# Reading a nanobody interface on an Hsp70 family protein

The target is an Hsp70 family protein from Actinomycetota, possibly just one domain of it, and the binder is a nanobody (VHH) of 115 residues.

Target sequence: MSDRAYHLGIDLGTTFTACGLARDGRAEVVTLGVRTAAVPTVAHRLAGGAFLGGEAAENRAVSEPARVAREFKRRLGDPTPLLLGGQPVDPTRLYAEVLGWVVDHARTTEGQGPELVAVTHPAT

Starting design: QVQLVESGGGLVQAGGSLRLSCAASGFTSIPLVLAWYRQAPGKEREWVAAIITALGSTKYADSVKGRFTISRDNAKNTVYLQMNSLKPEDTAVYYCYVLADRRYWGQGTQVTVSA

Every structure and binding outcome here is a computer prediction, not a measurement. Numbering runs sequentially along each chain rather than by an antibody scheme.

The starting nanobody lies along the target's helical stretch from T92 to R107. In CDR1, S29 hydrogen-bonds to the backbone of target E115, while L32 and V33 rest against target V117 and A96. In CDR2, I52 and K59 meet target T92, A54 meets V119, and L55 meets L76 and Y95.

From CDR3, binder L99 sits against target L99, G100 and V103, and D101 touches target P114. Binder R102 lies close to the like-charged target R107, and R103 forms salt bridges with target E97 and D104. The framework joins in: Y37 hydrogen-bonds to target E97, E44 pairs with target R45, and W47 covers target D90 and R93.

A script chooses the swaps, which are all in the binder. Each design is built on the running best, and its swaps are carried forward only if it comes out ahead.

## Design 1: L55R and S57M

Per the model, L55R with S57M probably impairs recognition of the target. R55 reaches target H121 but gives up leucine's contacts with L76 and Y95, while M57 picks up L76. Putting a charge into that greasy patch may cost more than methionine recovers.

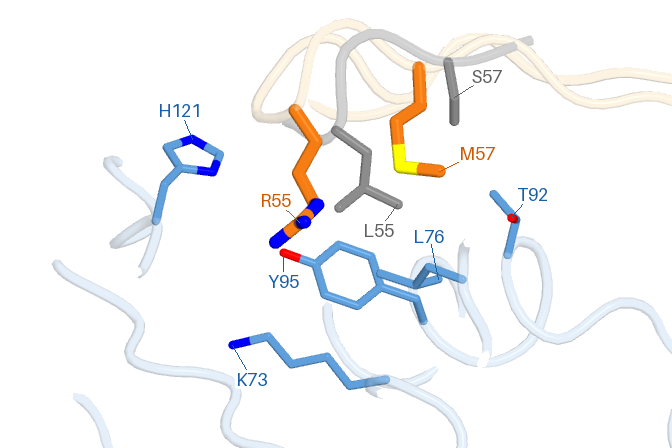
L55R and S57M near target L76, Y95 and H121, with old side chains gray, new ones orange and target residues blue. In every panel, a dashed line is a polar contact in that particular model; a bond that most other predictions lack is treated as absent in the text.

## Design 2: V33I and R102K

Making V33I and R102K in the binding loops strongly disfavors predicted binding. The model cannot place this nanobody reliably, so there are no new contacts to read. Isoleucine adds bulk against target A96, and lysine keeps the charge beside target R107 without arginine's flat guanidinium group. Either could matter.

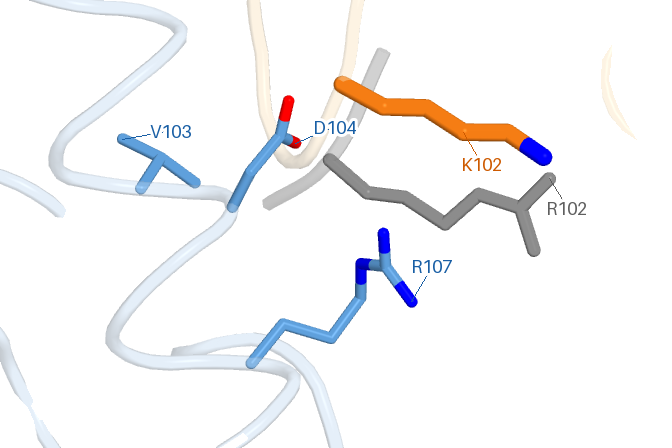
R102K with target V103, D104 and R107.

## Design 3: D101W and R102F

In silico, D101W with R102F should lower affinity sharply. No dependable pose emerges. Two large rings replace charged residues that lay against target P114 and R107, and may simply not fit. Removing the apparent repulsion with R107 is not enough in this pairing.

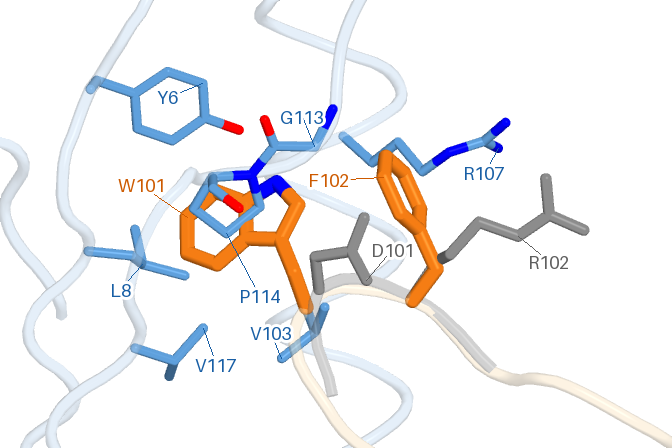
D101W and R102F laid onto the earlier design's pose, near target R107, G113 and P114.

## Design 4: A100V and D101W

The model suggests that A100V with D101W severely impairs recognition. The binding mode is again uncertain. Binder A100 only grazed target V103 and V117, and both swaps add bulk to this part of CDR3. Tryptophan at 101 is shared with the previous design, which makes it a suspect, though it is never tested alone.

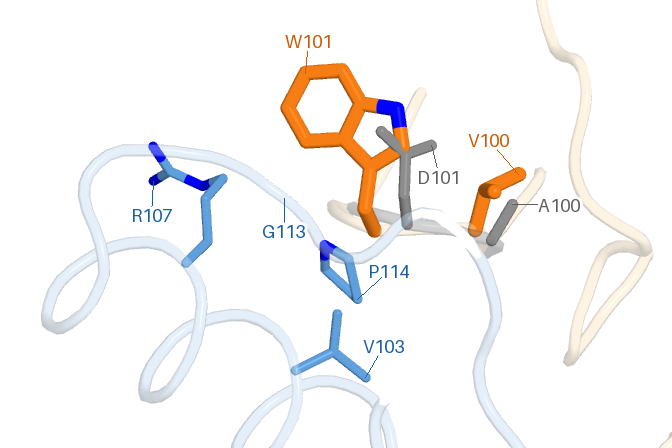
D101W and A100V with target V103, G113 and P114.

## Design 5: I52L and S57D

Within CDR2, I52L with S57D disfavors predicted binding. The pose is too uncertain to show why. Leucine moves the branch point of a side chain that rested on target T92, and aspartate brings a charge where serine just brushed that same threonine.

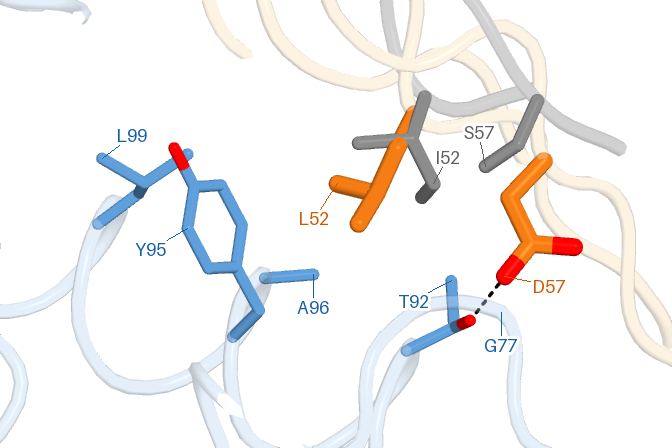
I52L and S57D with target T92, Y95 and A96.

## Design 6: L32Y and R103K

Computed affinity should fall steeply with L32Y and R103K. The model finds no convincing placement. Tyrosine is much larger than the leucine against target V117, and lysine, although still positive, may span target E97 and D104 less well than arginine's forked tip.

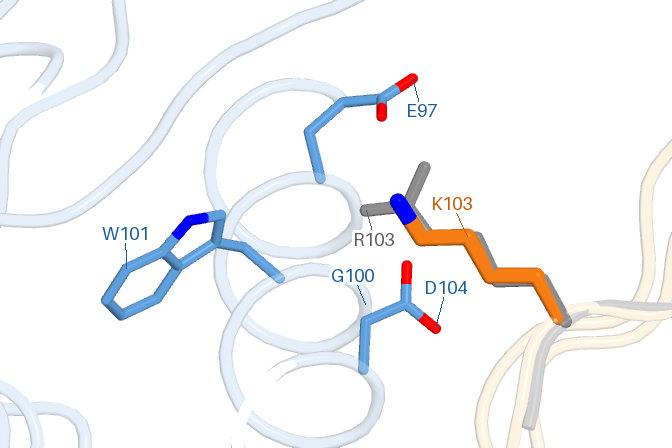
R103K laid onto the earlier design's pose, near target E97, G100 and D104.

## Design 7: L55I and S57L

Per the model, L55I with S57L probably enhances recognition of the target. I55 keeps target Y95 and trades L76 for H121, while L57 takes over L76 and settles against T92, which serine scarcely reached. Design 1 also reached H121 and L76, so the difference may lie in keeping Y95 covered and the patch uncharged. This becomes the running best.

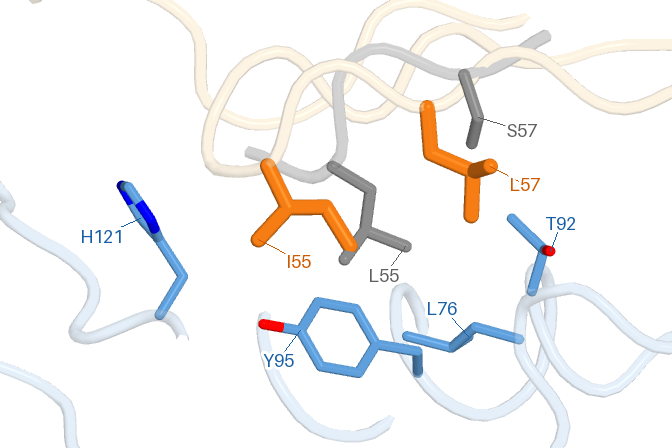
L55I and S57L with target L76, T92, Y95 and H121.

## Design 8: I52F and R102Q

Combining I52F in CDR2 with R102Q in CDR3 heavily disfavors modelled binding. No trustworthy pose results. In the running best, I52 lies against target T92 and Y95, where a phenyl ring could be too large. Glutamine removes the like charge beside target R107, again with no rescue.

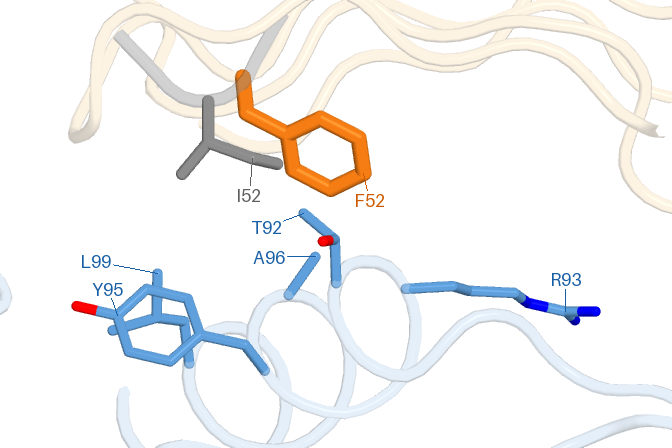
I52F with target T92, Y95 and A96.

## Design 9: S29Y and K59R

In silico, S29Y with K59R should raise affinity for the target. Y29 leans on target E115, which serine by now hardly touches. R59 keeps the contact with target T92 and adds a hydrogen bond to the D78 backbone and a salt bridge with D90, plausibly through arginine's reach and extra donors. Both sites gain contacts, so neither swap can claim the credit. The pair goes into the running best.

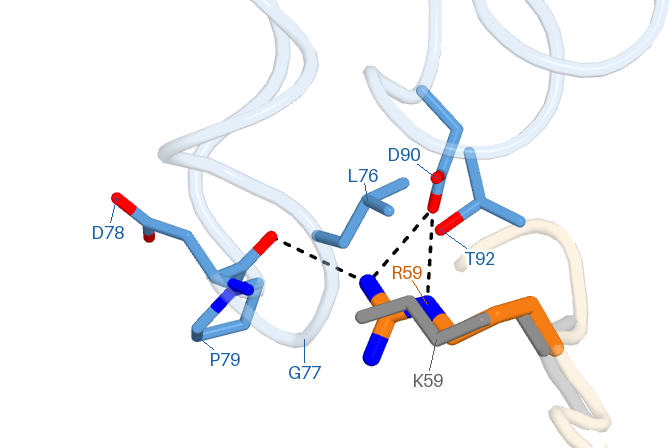
K59R with target D78, D90 and T92.

## Design 10: L99F and R103K

Recognition is probably badly impaired by L99F with R103K, according to the model. The nanobody has no well-defined position. Binder L99 sat directly over the target helix at G100, between L99 and V103, where a rigid ring may not fit. Lysine again replaces the arginine that bridged target E97 and D104, as in the similarly poor design 6.

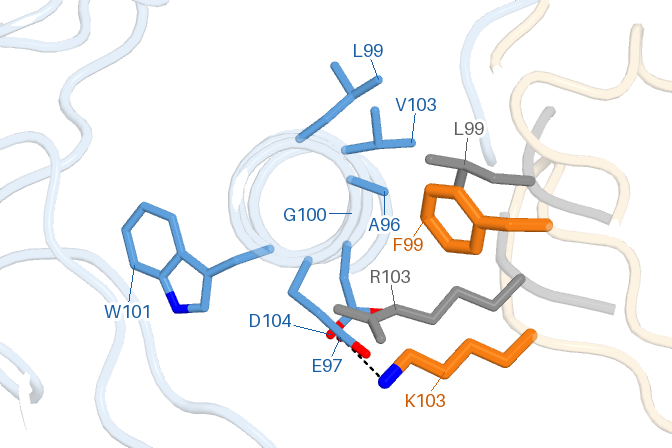
L99F and R103K with target E97, L99, G100, V103 and D104.

## Design 11: I52S and I55F

The CDR2 swaps I52S and I55F greatly disfavor predicted binding. Without a reliable pose I can only infer the cause. Serine strips away the nonpolar bulk against target T92 and Y95, while phenylalanine may crowd the site among L76, Y95 and H121.

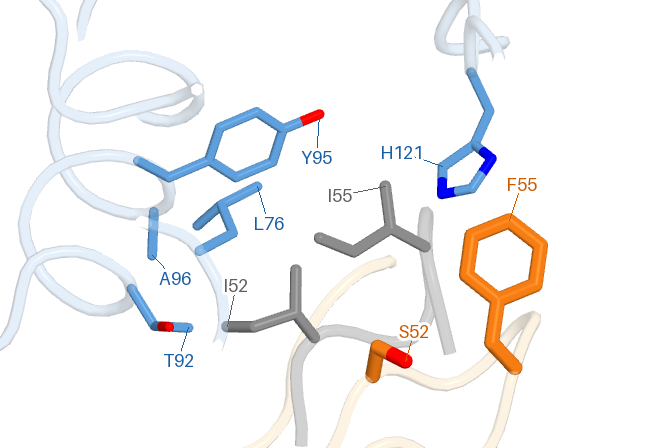
I55F and I52S laid onto the earlier design's pose, near target L76, T92, Y95 and H121.

## Design 12: L32I and D101N

L32I with D101N should raise affinity in silico. I32 keeps target V117 and also reaches target L99, extending the hydrophobic contact. N101 touches target G113 and P114 just as aspartate did, so any benefit there may come from shedding the charge. Elsewhere, binder R59 shifts its backbone hydrogen bond from target D78 to L76. This is the new running best.

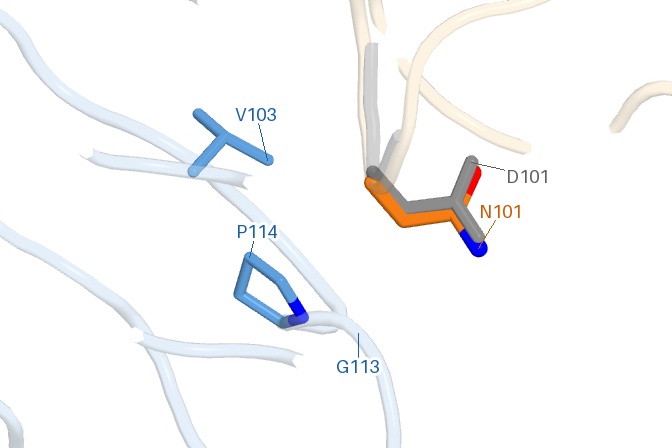
D101N with target V103, G113 and P114.

## Design 13: I30L and L99V

By the model's account, I30L with L99V probably weakens recognition. L30 meets target L116 as isoleucine did. The shorter V99 keeps target G100 and V103 but loses target L99. Binder R103 also loses its salt bridge to target E97, while gaining a backbone hydrogen bond with D104. The losses around CDR3 seem the likelier explanation.

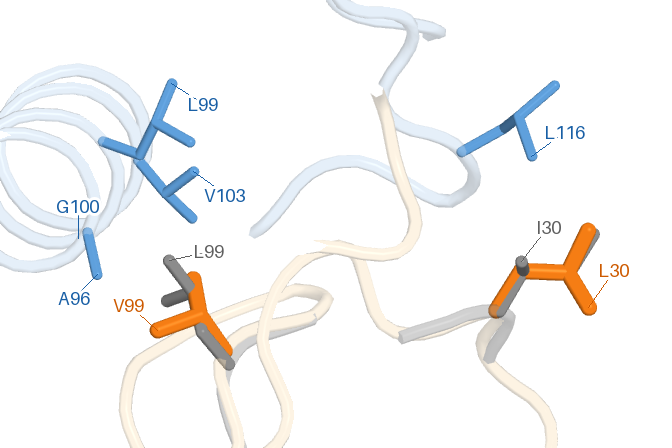
L99V and I30L with target L99, G100, V103 and L116.

## Design 14: Y29V and R59D

Introducing Y29V and R59D at the interface disfavors computed binding. V29 loses target E115 and finds no lasting replacement. D59 hydrogen-bonds to target T92 but gives up the bond to the L76 backbone. Both side chains are probably too short, and aspartate also brings negative charge toward target D78 and D90.

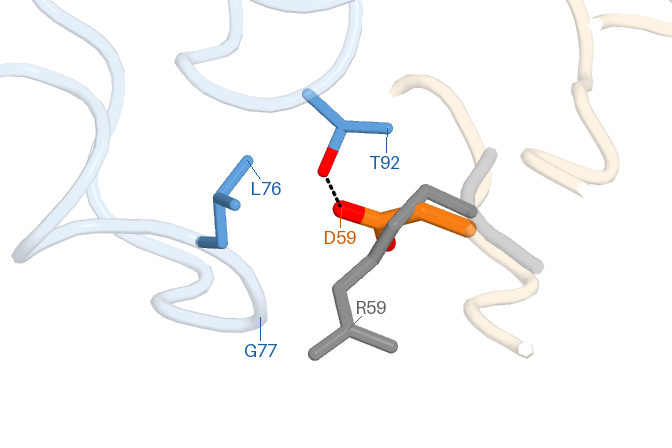
R59D with target L76, G77 and T92.

## Design 15: L99R and R102H

In silico, L99R with R102H should cut affinity drastically. The model cannot settle on a complex. Arginine at binder position 99 would push a charge against the nonpolar target L99 and V103, and histidine may not reproduce the way R102 lay against target R107.

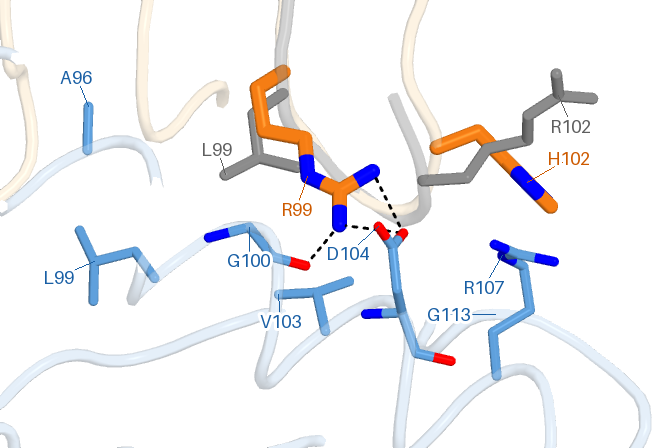
L99R and R102H with target L99, V103 and R107.

## Design 16: Y29W and R103P

Per the model, Y29W with R103P probably does major damage to recognition. W29 still rests on target E115. P103 touches target D104 but loses G100 and the salt bridges to E97 and D104, and binder I32 slips off target L99. Proline, uncharged and restrictive for the backbone, looks the likelier cause.

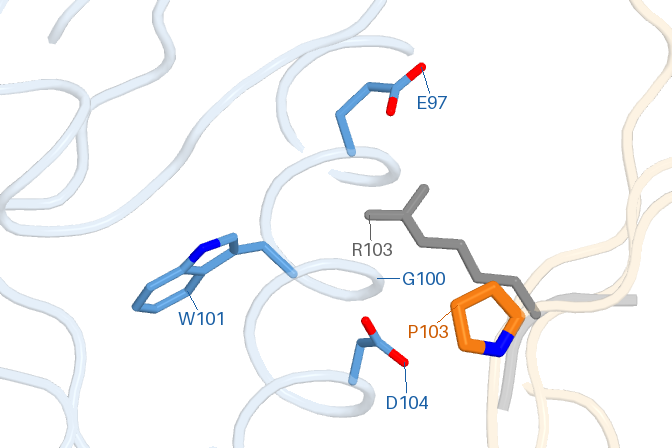
R103P with target E97, G100 and D104.

## Design 17: I55G and R103Q

Placing I55G and R103Q in the binding region disfavors predicted binding. Glycine has no side chain to offer target Y95 and H121. Q103 stays against target G100 and hydrogen-bonds to D104, but a neutral amide cannot replace the salt bridges. Either loss could account for the drop.

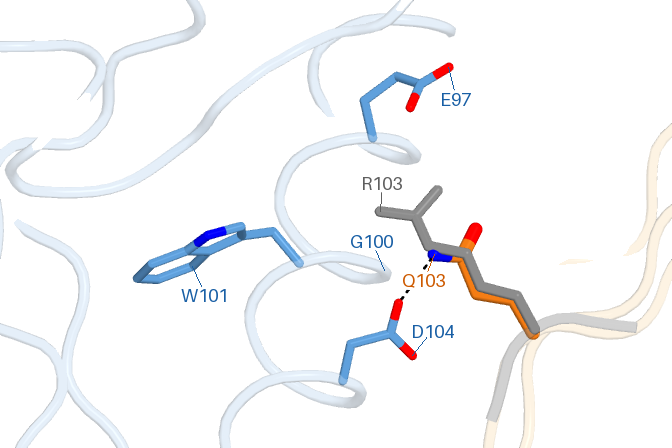
R103Q with target E97, G100 and D104.

## Design 18: A100V and N101D

Modelled affinity should fall with A100V and N101D. V100 skims target V103 and V117 no better than alanine. D101 restores the negative charge and keeps target G113 but loses P114. The contact changes are small, though the result fits design 12 in suggesting that asparagine suits this spot better.

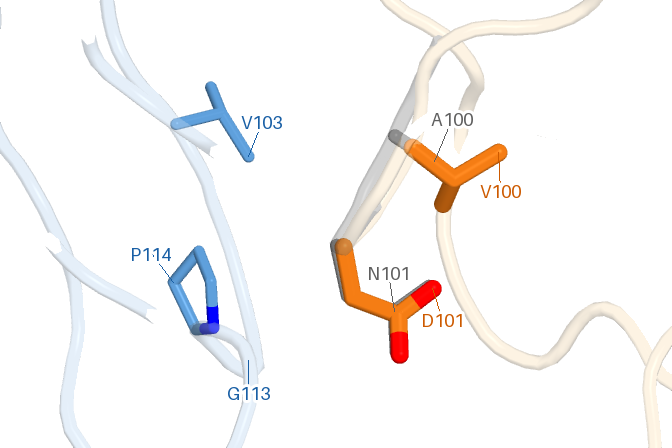
N101D and A100V with target V103, G113 and P114.

## Design 19: Y29I and L57S

The model indicates that Y29I with L57S probably impairs recognition. I29, like valine before it, makes no persistent contact, and S57 lets go of target L76 and only brushes T92. Binder R59 moves its hydrogen bond from target L76 back to D78, and binder E44 loses target G48. Reduced packing at both swapped sites is a reasonable explanation.

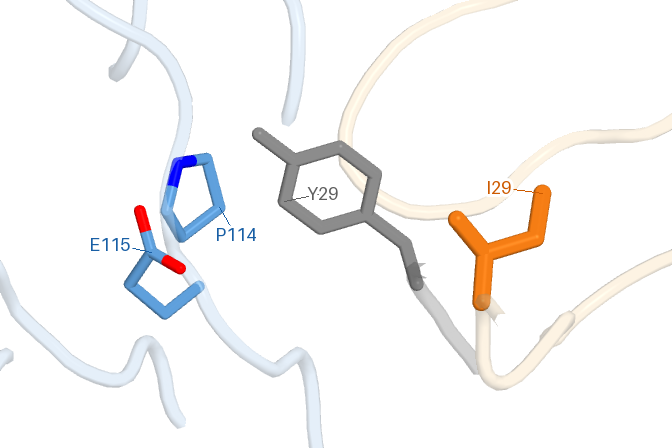
Y29I with target P114 and E115.

## The best design

Design 12 is the overall best, with a confidently modelled interface and predicted binding far better than the start. It carries S29Y, L32I, L55I, S57L, K59R and D101N.

Final sequence: QVQLVESGGGLVQAGGSLRLSCAASGFTYIPIVLAWYRQAPGKEREWVAAIITAIGLTRYADSVKGRFTISRDNAKNTVYLQMNSLKPEDTAVYYCYVLANRRYWGQGTQVTVSA

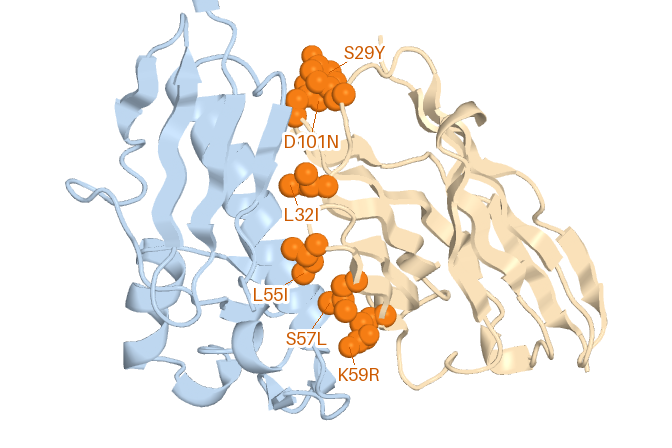
The whole final complex, with the target pale blue, the binder pale orange and side chains that differ from the start as orange spheres.

## What this target wants

Since the swaps come in pairs, preferences at single positions remain inferences. The predictions favor medium-sized aliphatic side chains over the target's nonpolar surface: binder L99 on target L99, G100 and V103; I32 on L99 and V117; and I52, I55 and L57 across L76, T92, Y95 and H121. Designs with aromatic rings at binder position 32, 52, 55, 99 or 101 all fare much worse, and trimming 52, 55, 57 or 99 also accompanies losses.

Among polar contacts, the predictions favor binder R103 bridging target E97 and D104, R59 reaching the backbone around target L76, and a small neutral amide at 101 beside target G113 and P114. A ring does seem welcome at binder position 29, where tyrosine reaches target E115 and valine and isoleucine do not.

Binder R102 is worth keeping despite its like-charged neighbor, target R107, as every design replacing it is predicted to bind far worse. The framework contacts from Y37, E44 and W47 persist but go untested. The predictions argue against added charge at binder positions 55, 57 and 99, against aspartate at 59 or 101, and against treating lysine as a stand-in for arginine in CDR3.